Researcher: The target is a nucleotidyltransferase from Bacteria, and the sequence may be just one domain of it.
Target sequence: MDQESVRDIVRRFARALRDRGIEPERMVLYGSQARGDATEASDIDVLVVSPGFAGKSYWERIDVLSEAIYAVYAPLEAVAMTPEEWRTNDSLLGDCIREGETVLEV
Starting binder, 66 residues: SGVFEFQRKVQRLPPREAVEKTRLAIRYLEANFDPKSFDYRITHAILMDLLEYVEEEAAAEEAAAQ

Here is the predicted structure of the unmutated complex.
């Protein structure tokens, strides 16, 4: 899968999130796609930073992400953070993902 | 992809069982995979976040039951 197709999938994912009331403030591509070592079998791994995740439980966030991923019809996986969680960076996940490519920022 | 499916399966479990399953998954990962690999680091971080969440749920449920 080429980089233009990956960016198109991420843009469609952002739209699917907006349709569900989640406005992305930042979207970060990570994993093999960000490193440039993806194969055609590789998933697209994206972090979504949005204030819309505030007040949502861990499972509520997974449910919203899963619905938006299903709507995009692509091999995409996602994790969610609030802007506060992204800025405080108190987890290994945040450290790993900051190596990624930001593909959308408001 | 395997860790995201695991998250969804654990979602359906009672909190104490979710804690047990998540701890077992972490031990399995730590014992069998290269800790320097990027895939390990991401999967481990996701499982650690999940564990913290389900431990908080289990503690809250236990407190409510007493």
């Amino acid at each position: 899968m080429d980089q233009e197709s990956v960016r198109d999938i991420v843009r469609r994912f952002a739209r699917a999130l907006r349709d569900r009331g989640i406005e992305p403030e930042r979207m970060v591509l990570y994993g093999s796609q960000a490193r440039g070592d993806a194969t055609e079998a590789s998933d697209i791994d994206v972090l979504v930073v949005s204030p819309g995740f505030a007040g949502k439980s861990y499972w509520e966030r997974i449910d919203v992400l899963s619905e938006a991923i299903y709507a995009v019809y692509a091999p995409l996986e996602a994790v969610a953070m609030t802007p506060e969680e992204w800025r405080t960076n108190d987890s290994l996940l945040g450290d790993c993902i900051r190596e990624g490519e930001t593909v959308l920022e408001v | 992809s395997g860790v995201f499916e695991f998250q969804r399966k654990v979602q359906r479990l009672p909190p104490r069982e979710a804690v047990e399953k998540t701890r077992l998954a972490i031990r399995y990962l730590e014992a069998n995979f290269d800790p320097k690999s990027f895939d390990y680091r991401i999967t481990h971080a996701i499982l650690m976040d999940l564990l913290e969440y389900v431990e908080e749920e289990a503690a809250a449920e236990e407190a409510a039951a007493q």
Structures and binding effects here are all computed estimates, and only experiments could confirm them.

Researcher: Assume L50F is introduced in helix 3 of the binder. Is binding to the target predicted to drop?

Modeller: Yes, it's predicted to drop a long way, so the starting design remains the best design so far. The binder's L50 sits against the target's Y58 and W59. With F50 the model no longer settles on a trustworthy arrangement, so there are no new contacts to read. Phenylalanine is bulkier than leucine, and perhaps the space beside those two aromatics can't take it.

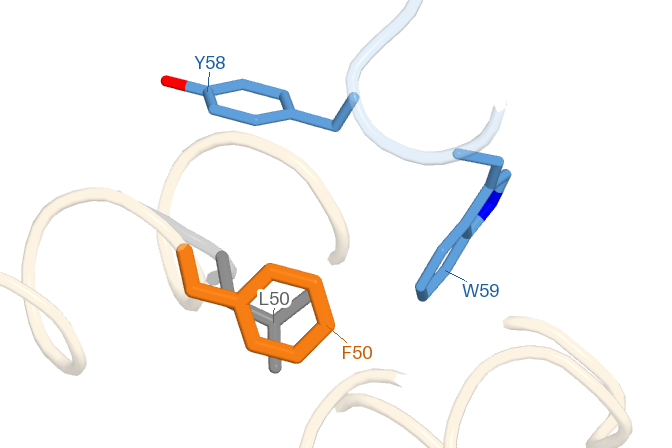
L50F in close-up beside the target's Y58 and W59, with the old side chain gray, the new one orange and the target's residues blue. Throughout, dashed lines are the polar contacts of just the one model drawn; some don't hold up in repeat predictions, and the text doesn't count them.

Researcher: Next is a double mutant, F4E in helix 1 with D39V in helix 3. For binding to the target, is it an upgrade or a downgrade?

Modeller: A downgrade, by prediction, and it isn't carried forward. In the best design so far, the binder's F4 rests on the target's E77, while the binder's D39 makes only slight contact with the target's R35. The mutant's pose is too uncertain to show what replaces either contact. One likely problem is that E4 brings a negative charge towards E77, which is also negative. The two replacements come together, though, so neither can be blamed alone.

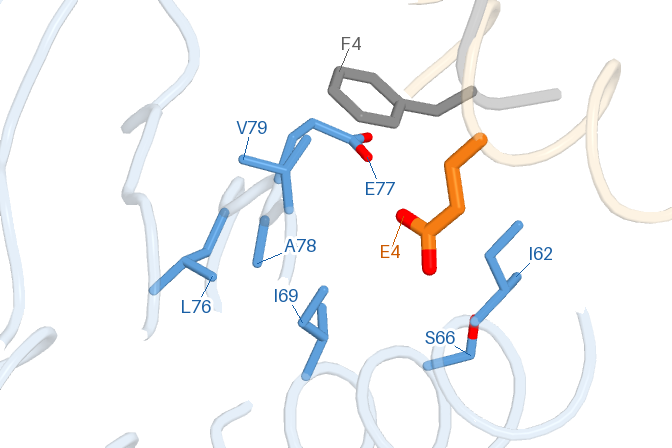
F4E laid onto the earlier design's pose, near the target's I62, S66, I69, L76, E77, A78 and V79.

Researcher: What does Q7E, in helix 1, do to the strength of the complex?

Modeller: It weakens it, according to the model, and the best design so far stands. The binder's Q7 hydrogen-bonds to the target's Y58 and lies against the target's I62. No reliable pose emerges with E7, so the fate of those contacts is unknown. Glutamate is about the same size as glutamine, which points to the new charge as the likely trouble: the neutral amide seems to suit this spot better.

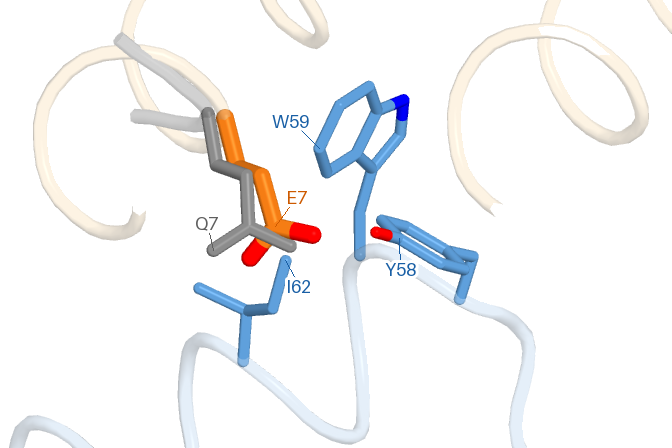
Q7E laid onto the earlier design's pose, with the target's Y58, W59 and I62.

Researcher: Now V10L in helix 1 together with T22I in helix 2. Does this mutant gain or lose affinity compared with the best design so far?

Modeller: It's predicted to gain affinity, and it becomes the best design so far. The contacts don't explain why. V10 packs against the target's W59, yet L10 only grazes it, and residue 22 has no steady contact with the target before or after. Elsewhere, the binder's F4 picks up the target's I62 while Q7 lets go of it. The credit has to be shared between the two replacements.

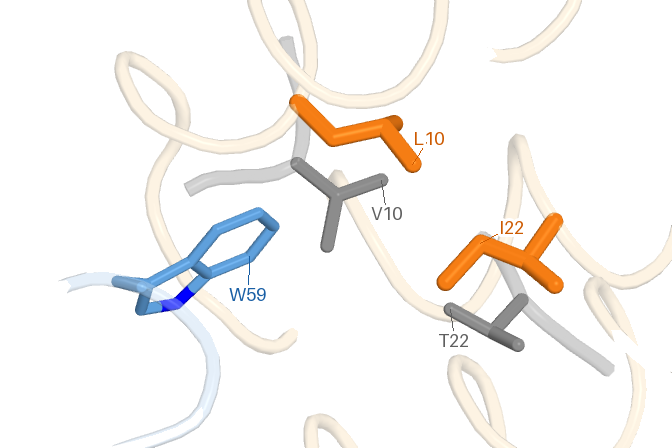
The V10L, T22I mutant in close-up around the target's W59.

Researcher: Is F4L, at the helix 1 position already tried with glutamate, favourable or unfavourable for binding?

Modeller: Favourable, the model predicts, so L4 is carried forward. F4 touches the target's I62, L65, S66, I69 and E77, and its backbone hydrogen-bonds to E77. L4 keeps that backbone bond but packs only on I62 and S66. A shorter contact list doesn't account for a gain. Perhaps the smaller side chain, still greasy, simply fits with less crowding.

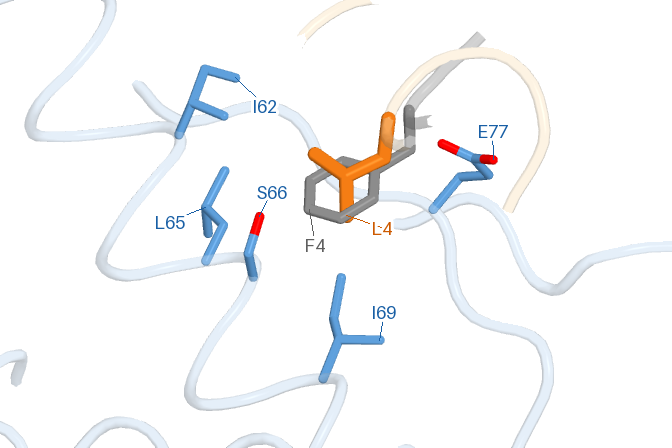
F4L in close-up with the target's I62, L65, S66, I69 and E77.

Researcher: Give a verdict on Q11D, also in helix 1: tighter, looser, or same binding?

Modeller: Much looser, by prediction, and the replacement is dropped. The binder's Q11 packs on the target's W59 and hydrogen-bonds to the target's D63. The model has no dependable pose for D11. Aspartate is shorter than glutamine, and it also sets a negative charge near the acidic D63. Either change could hurt, and this mutant can't separate them.

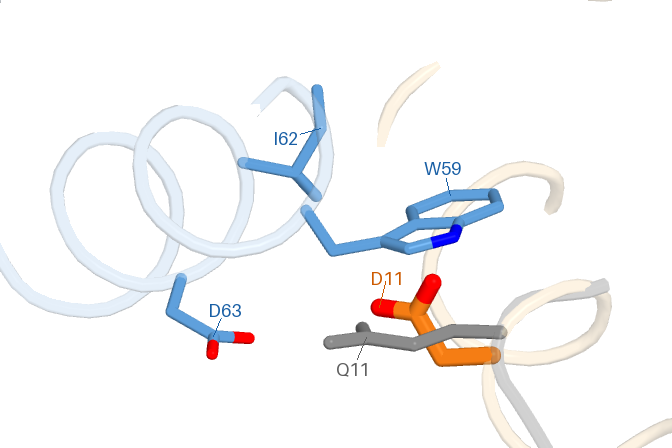
Q11D laid onto the earlier design's pose, near the target's W59, I62 and D63.

Researcher: Assume L10A in helix 1 and E20R in helix 2 are introduced together. Is binding predicted to drop?

Modeller: Yes, and steeply, so neither is kept. L10 has only a light touch on the target's W59, and A10 has no steady contact at all. E20 has none to begin with, while the side chain of R20 hydrogen-bonds to the backbone of the target's A74. The binder also shifts to a different pose. That new bond evidently doesn't make up for the rest. Alanine offers far less greasy surface than leucine, which may matter, but the pairing leaves the cause open.

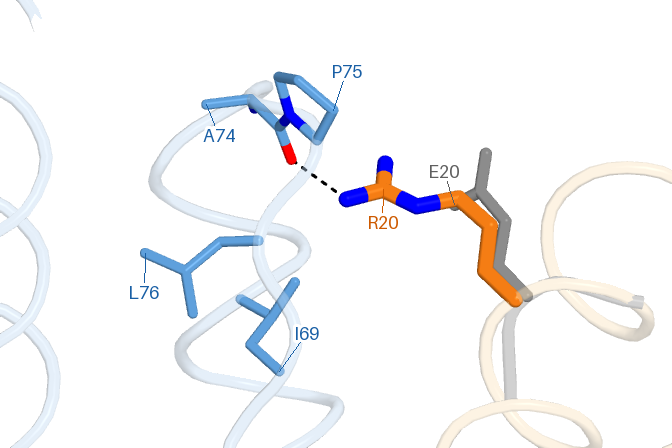
E20R in the new pose, with the old binder laid onto it, near the target's I69, A74, P75 and L76.

Researcher: For binding to the target, is the F38I, E57K mutant, with both replacements in helix 3, an upgrade or a downgrade?

Modeller: A severe downgrade in the predictions, so the best design so far is unchanged. The binder's F38 packs on the target's Y30, R35, C96 and E99, whereas I38 keeps only C96. E57 hydrogen-bonds to the target's W59, and K57 finds no steady partner. At the far end of the interface, the binder's G2 loses its backbone bond to the target's E77. Isoleucine lacks the broad, flat ring of phenylalanine, which may be why it covers less, though K57 could share the blame.

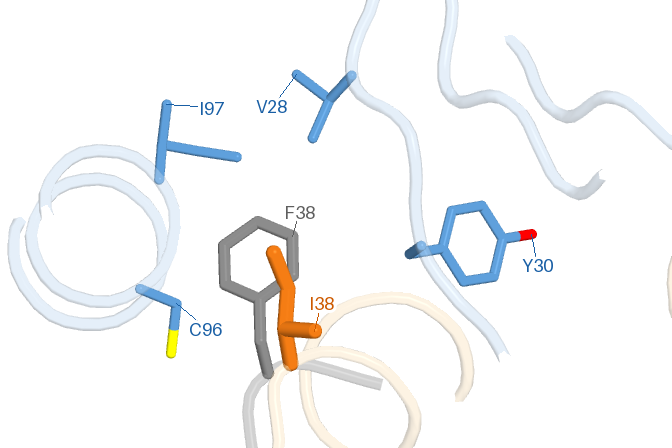
F38I in the new pose, with the old binder laid onto it, near the target's V28, Y30, C96 and I97.

Researcher: What does pairing V3K with Q7M, both in helix 1, do to the strength of the complex?

Modeller: The pair is predicted to weaken it, and the best design so far holds. K3 keeps the backbone hydrogen bond to the target's E77 and adds side-chain packing on that residue. M7 still packs on the target's I62 but loses Q7's hydrogen bond to the target's Y58. Methionine can't replace the amide's polar contact, so that loss is a plausible cause, though not one isolated from V3K.

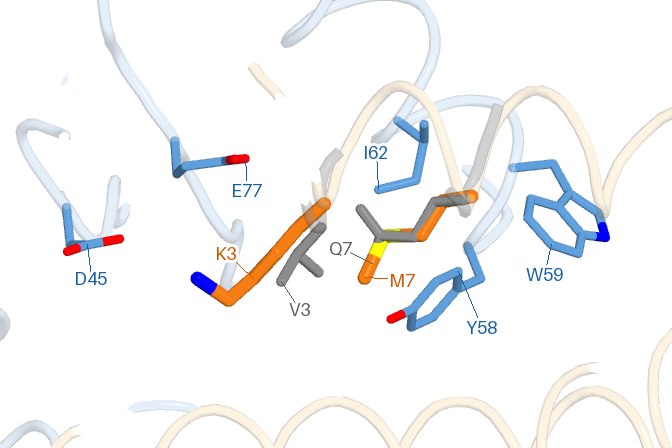
V3K and Q7M in close-up with the target's D45, Y58, W59, I62 and E77.

Researcher: Take V3I in helix 1 with H44V in helix 3. Does that mutant gain or lose affinity compared with the best design so far?

Modeller: It gains affinity in the predictions and becomes the best design so far. I3 makes the same backbone hydrogen bond to the target's E77 as V3 does, and residue 44 has no steady target contact in either version. The one gain is the binder's I42 packing on the target's L93. That's a thin explanation, and the two replacements can't be told apart.

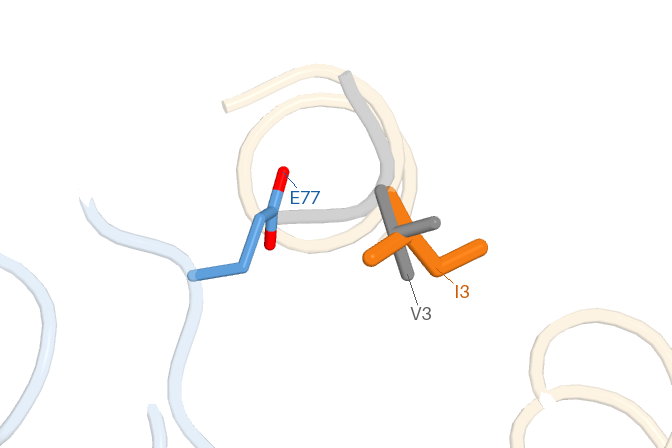
V3I in close-up beside the target's E77.

Researcher: Is L4F, which puts phenylalanine back at position 4, favourable or unfavourable now?

Modeller: Unfavourable, by prediction, so L4 stays. L4 packs on the target's I62 and its backbone hydrogen-bonds to the target's E77. F4 packs on S66, I69 and E77 instead, without the backbone bond, and the binder's I46 loses the target's L93. As with the earlier swap, more packing partners don't mean a better design. The larger ring may fit less comfortably here.

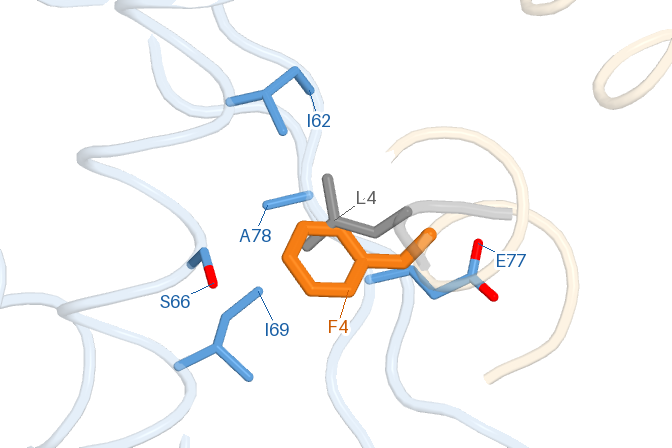
L4F in close-up with the target's I62, S66, I69, E77 and A78.

Researcher: Give a verdict on F38I when it's paired with Y28F in helix 2: tighter, looser, or same binding?

Modeller: Looser, the model expects, and the pair is rejected. F38 packs on the target's Y30, G31, R35 and C96, while I38 reaches only R35. Residue 28 has no steady target contact either way. The binder's R8 gains a salt bridge with the target's D63, but R41 loses its own with the target's E99. Isoleucine again covers less than the aromatic ring, which fits the earlier F38I result, though both times it has a companion.

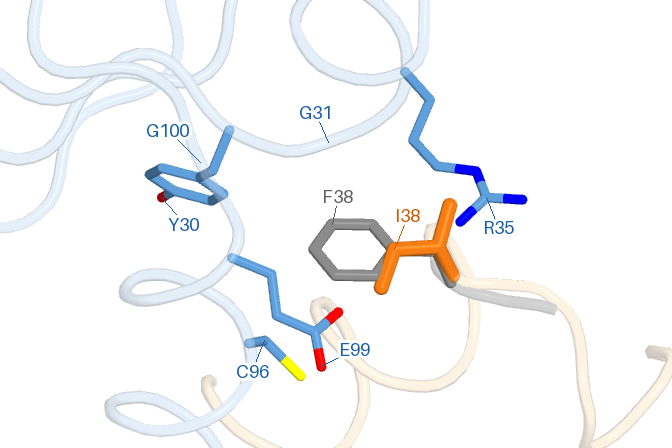
F38I in close-up with the target's Y30, G31, R35, C96, E99 and G100.

Researcher: Assume Q7M and R8S, neighbours in helix 1, are introduced. Is binding predicted to drop?

Modeller: Yes, by a wide margin, and neither is carried forward. Q7 hydrogen-bonds to the target's Y58 and packs on it; M7 packs on I62 instead. R8 lies along the target's I62 and S66, which the much smaller S8 only just reaches. The binder's Q11 also loses its bond to the target's D63, and R41 its salt bridge with E99. Lost polar contact at 7 and lost reach at 8 are both reasonable suspects.

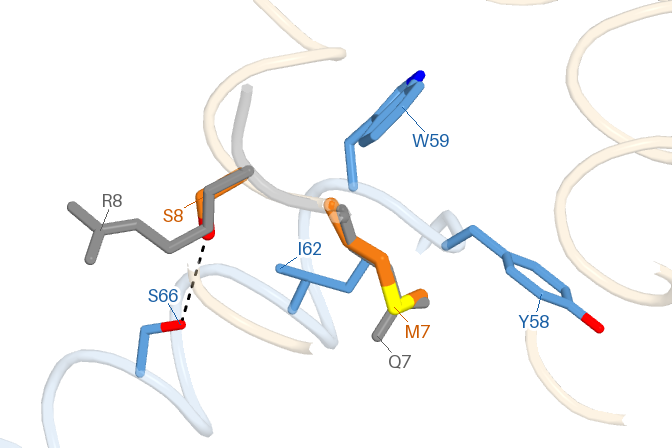
Q7M and R8S in close-up with the target's Y58, W59, I62 and S66.

Researcher: For binding to the target, is Q11N an upgrade or a downgrade? It keeps the amide and adds no charge.

Modeller: Still a marked downgrade, by prediction, so Q11 remains. N11 packs on the target's W59 as Q11 does, but the hydrogen bond to the target's D63 is gone. The binder's R41 also loses its salt bridge with E99. Because asparagine is neutral, charge can't be the whole story at this position. Asparagine and aspartate are both shorter than glutamine, so reach is the likelier common factor.

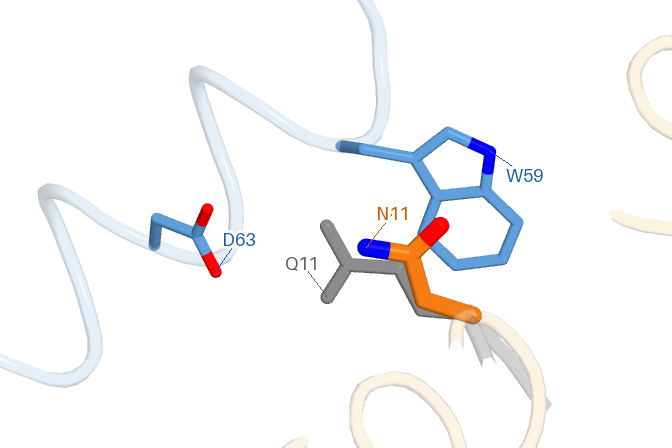
Q11N in close-up with the target's W59 and D63.

Researcher: What does R41F, in helix 3, do to the strength of the complex?

Modeller: It's predicted to weaken it, and the best design so far keeps R41. The arginine forms a salt bridge with the target's E99. F41 packs on the target's L92 and C96 instead, but the binder's F38 loses Y30 and A45 loses L92. Phenylalanine has no charge to pair with E99, and the added greasy contact doesn't seem to compensate.

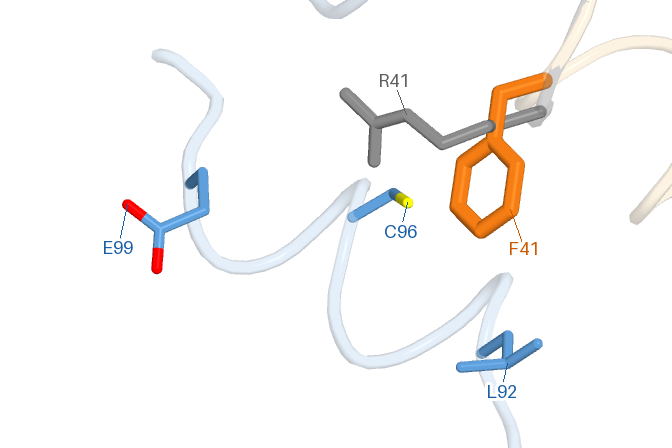
R41F in close-up with the target's L92, C96 and E99.

Researcher: Does Y53N, further along helix 3, gain or lose affinity compared with the best design so far?

Modeller: It's predicted to lose affinity, so Y53 stays. Y53 packs on both the target's Y58 and W59; N53 keeps only Y58. The binder's F38 also loses Y30 and C96. Asparagine is small and polar, with no ring to lay against W59, which probably explains part of the loss.

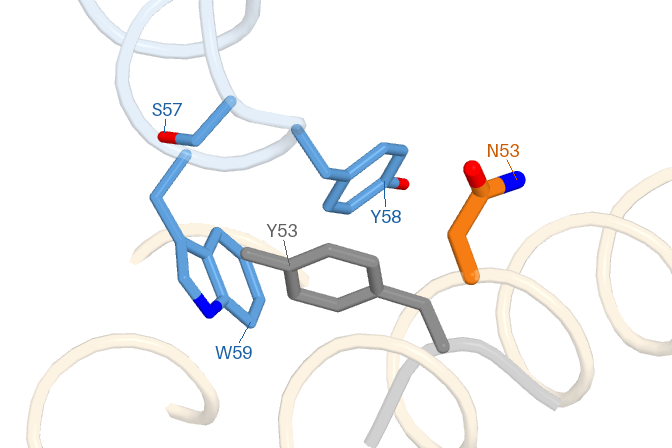
Y53N in close-up with the target's S57, Y58 and W59.

Researcher: Which design is the overall best, then?

Modeller: The one carrying V3I, F4L, V10L, T22I and H44V. It's predicted to be far better than the starting design, with a confidently modelled interface.
Final binder: SGILEFQRKLQRLPPREAVEKIRLAIRYLEANFDPKSFDYRITVAILMDLLEYVEEEAAAEEAAAQ

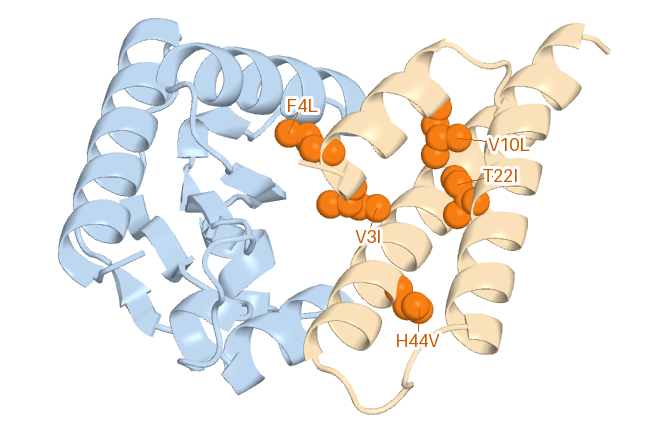
The whole final complex, with the target pale blue, the binder pale orange and the side chains that differ from the start shown as orange spheres.

Researcher: What does this target want from a binder?

Modeller: The predictions favor two binder helices with distinct jobs. In helix 1, position 4 wants a mid-sized greasy side chain: leucine does better than phenylalanine in both directions. Positions 7 and 11 want glutamine, to reach the target's Y58 and D63. Shortening 11 is costly even without adding charge, and methionine at 7 fares poorly, though only in combinations. Leucine at 10 and isoleucine at 3 look helpful, but each arrives with a partner.

In helix 3, keep leucine at 50 and tyrosine at 53 against the target's Y58 and W59, and arginine at 41 for E99. Phenylalanine at 38 appears to suit the pocket around Y30 and C96, with the caution that isoleucine is never tried there alone.

Avoid acidic side chains at 4, 7 and 11, extra bulk at 50, and trading a polar partner for greasy contact at 41. Above all, don't judge a replacement by its number of contacts: F4L touches less of the target and is still predicted to bind better.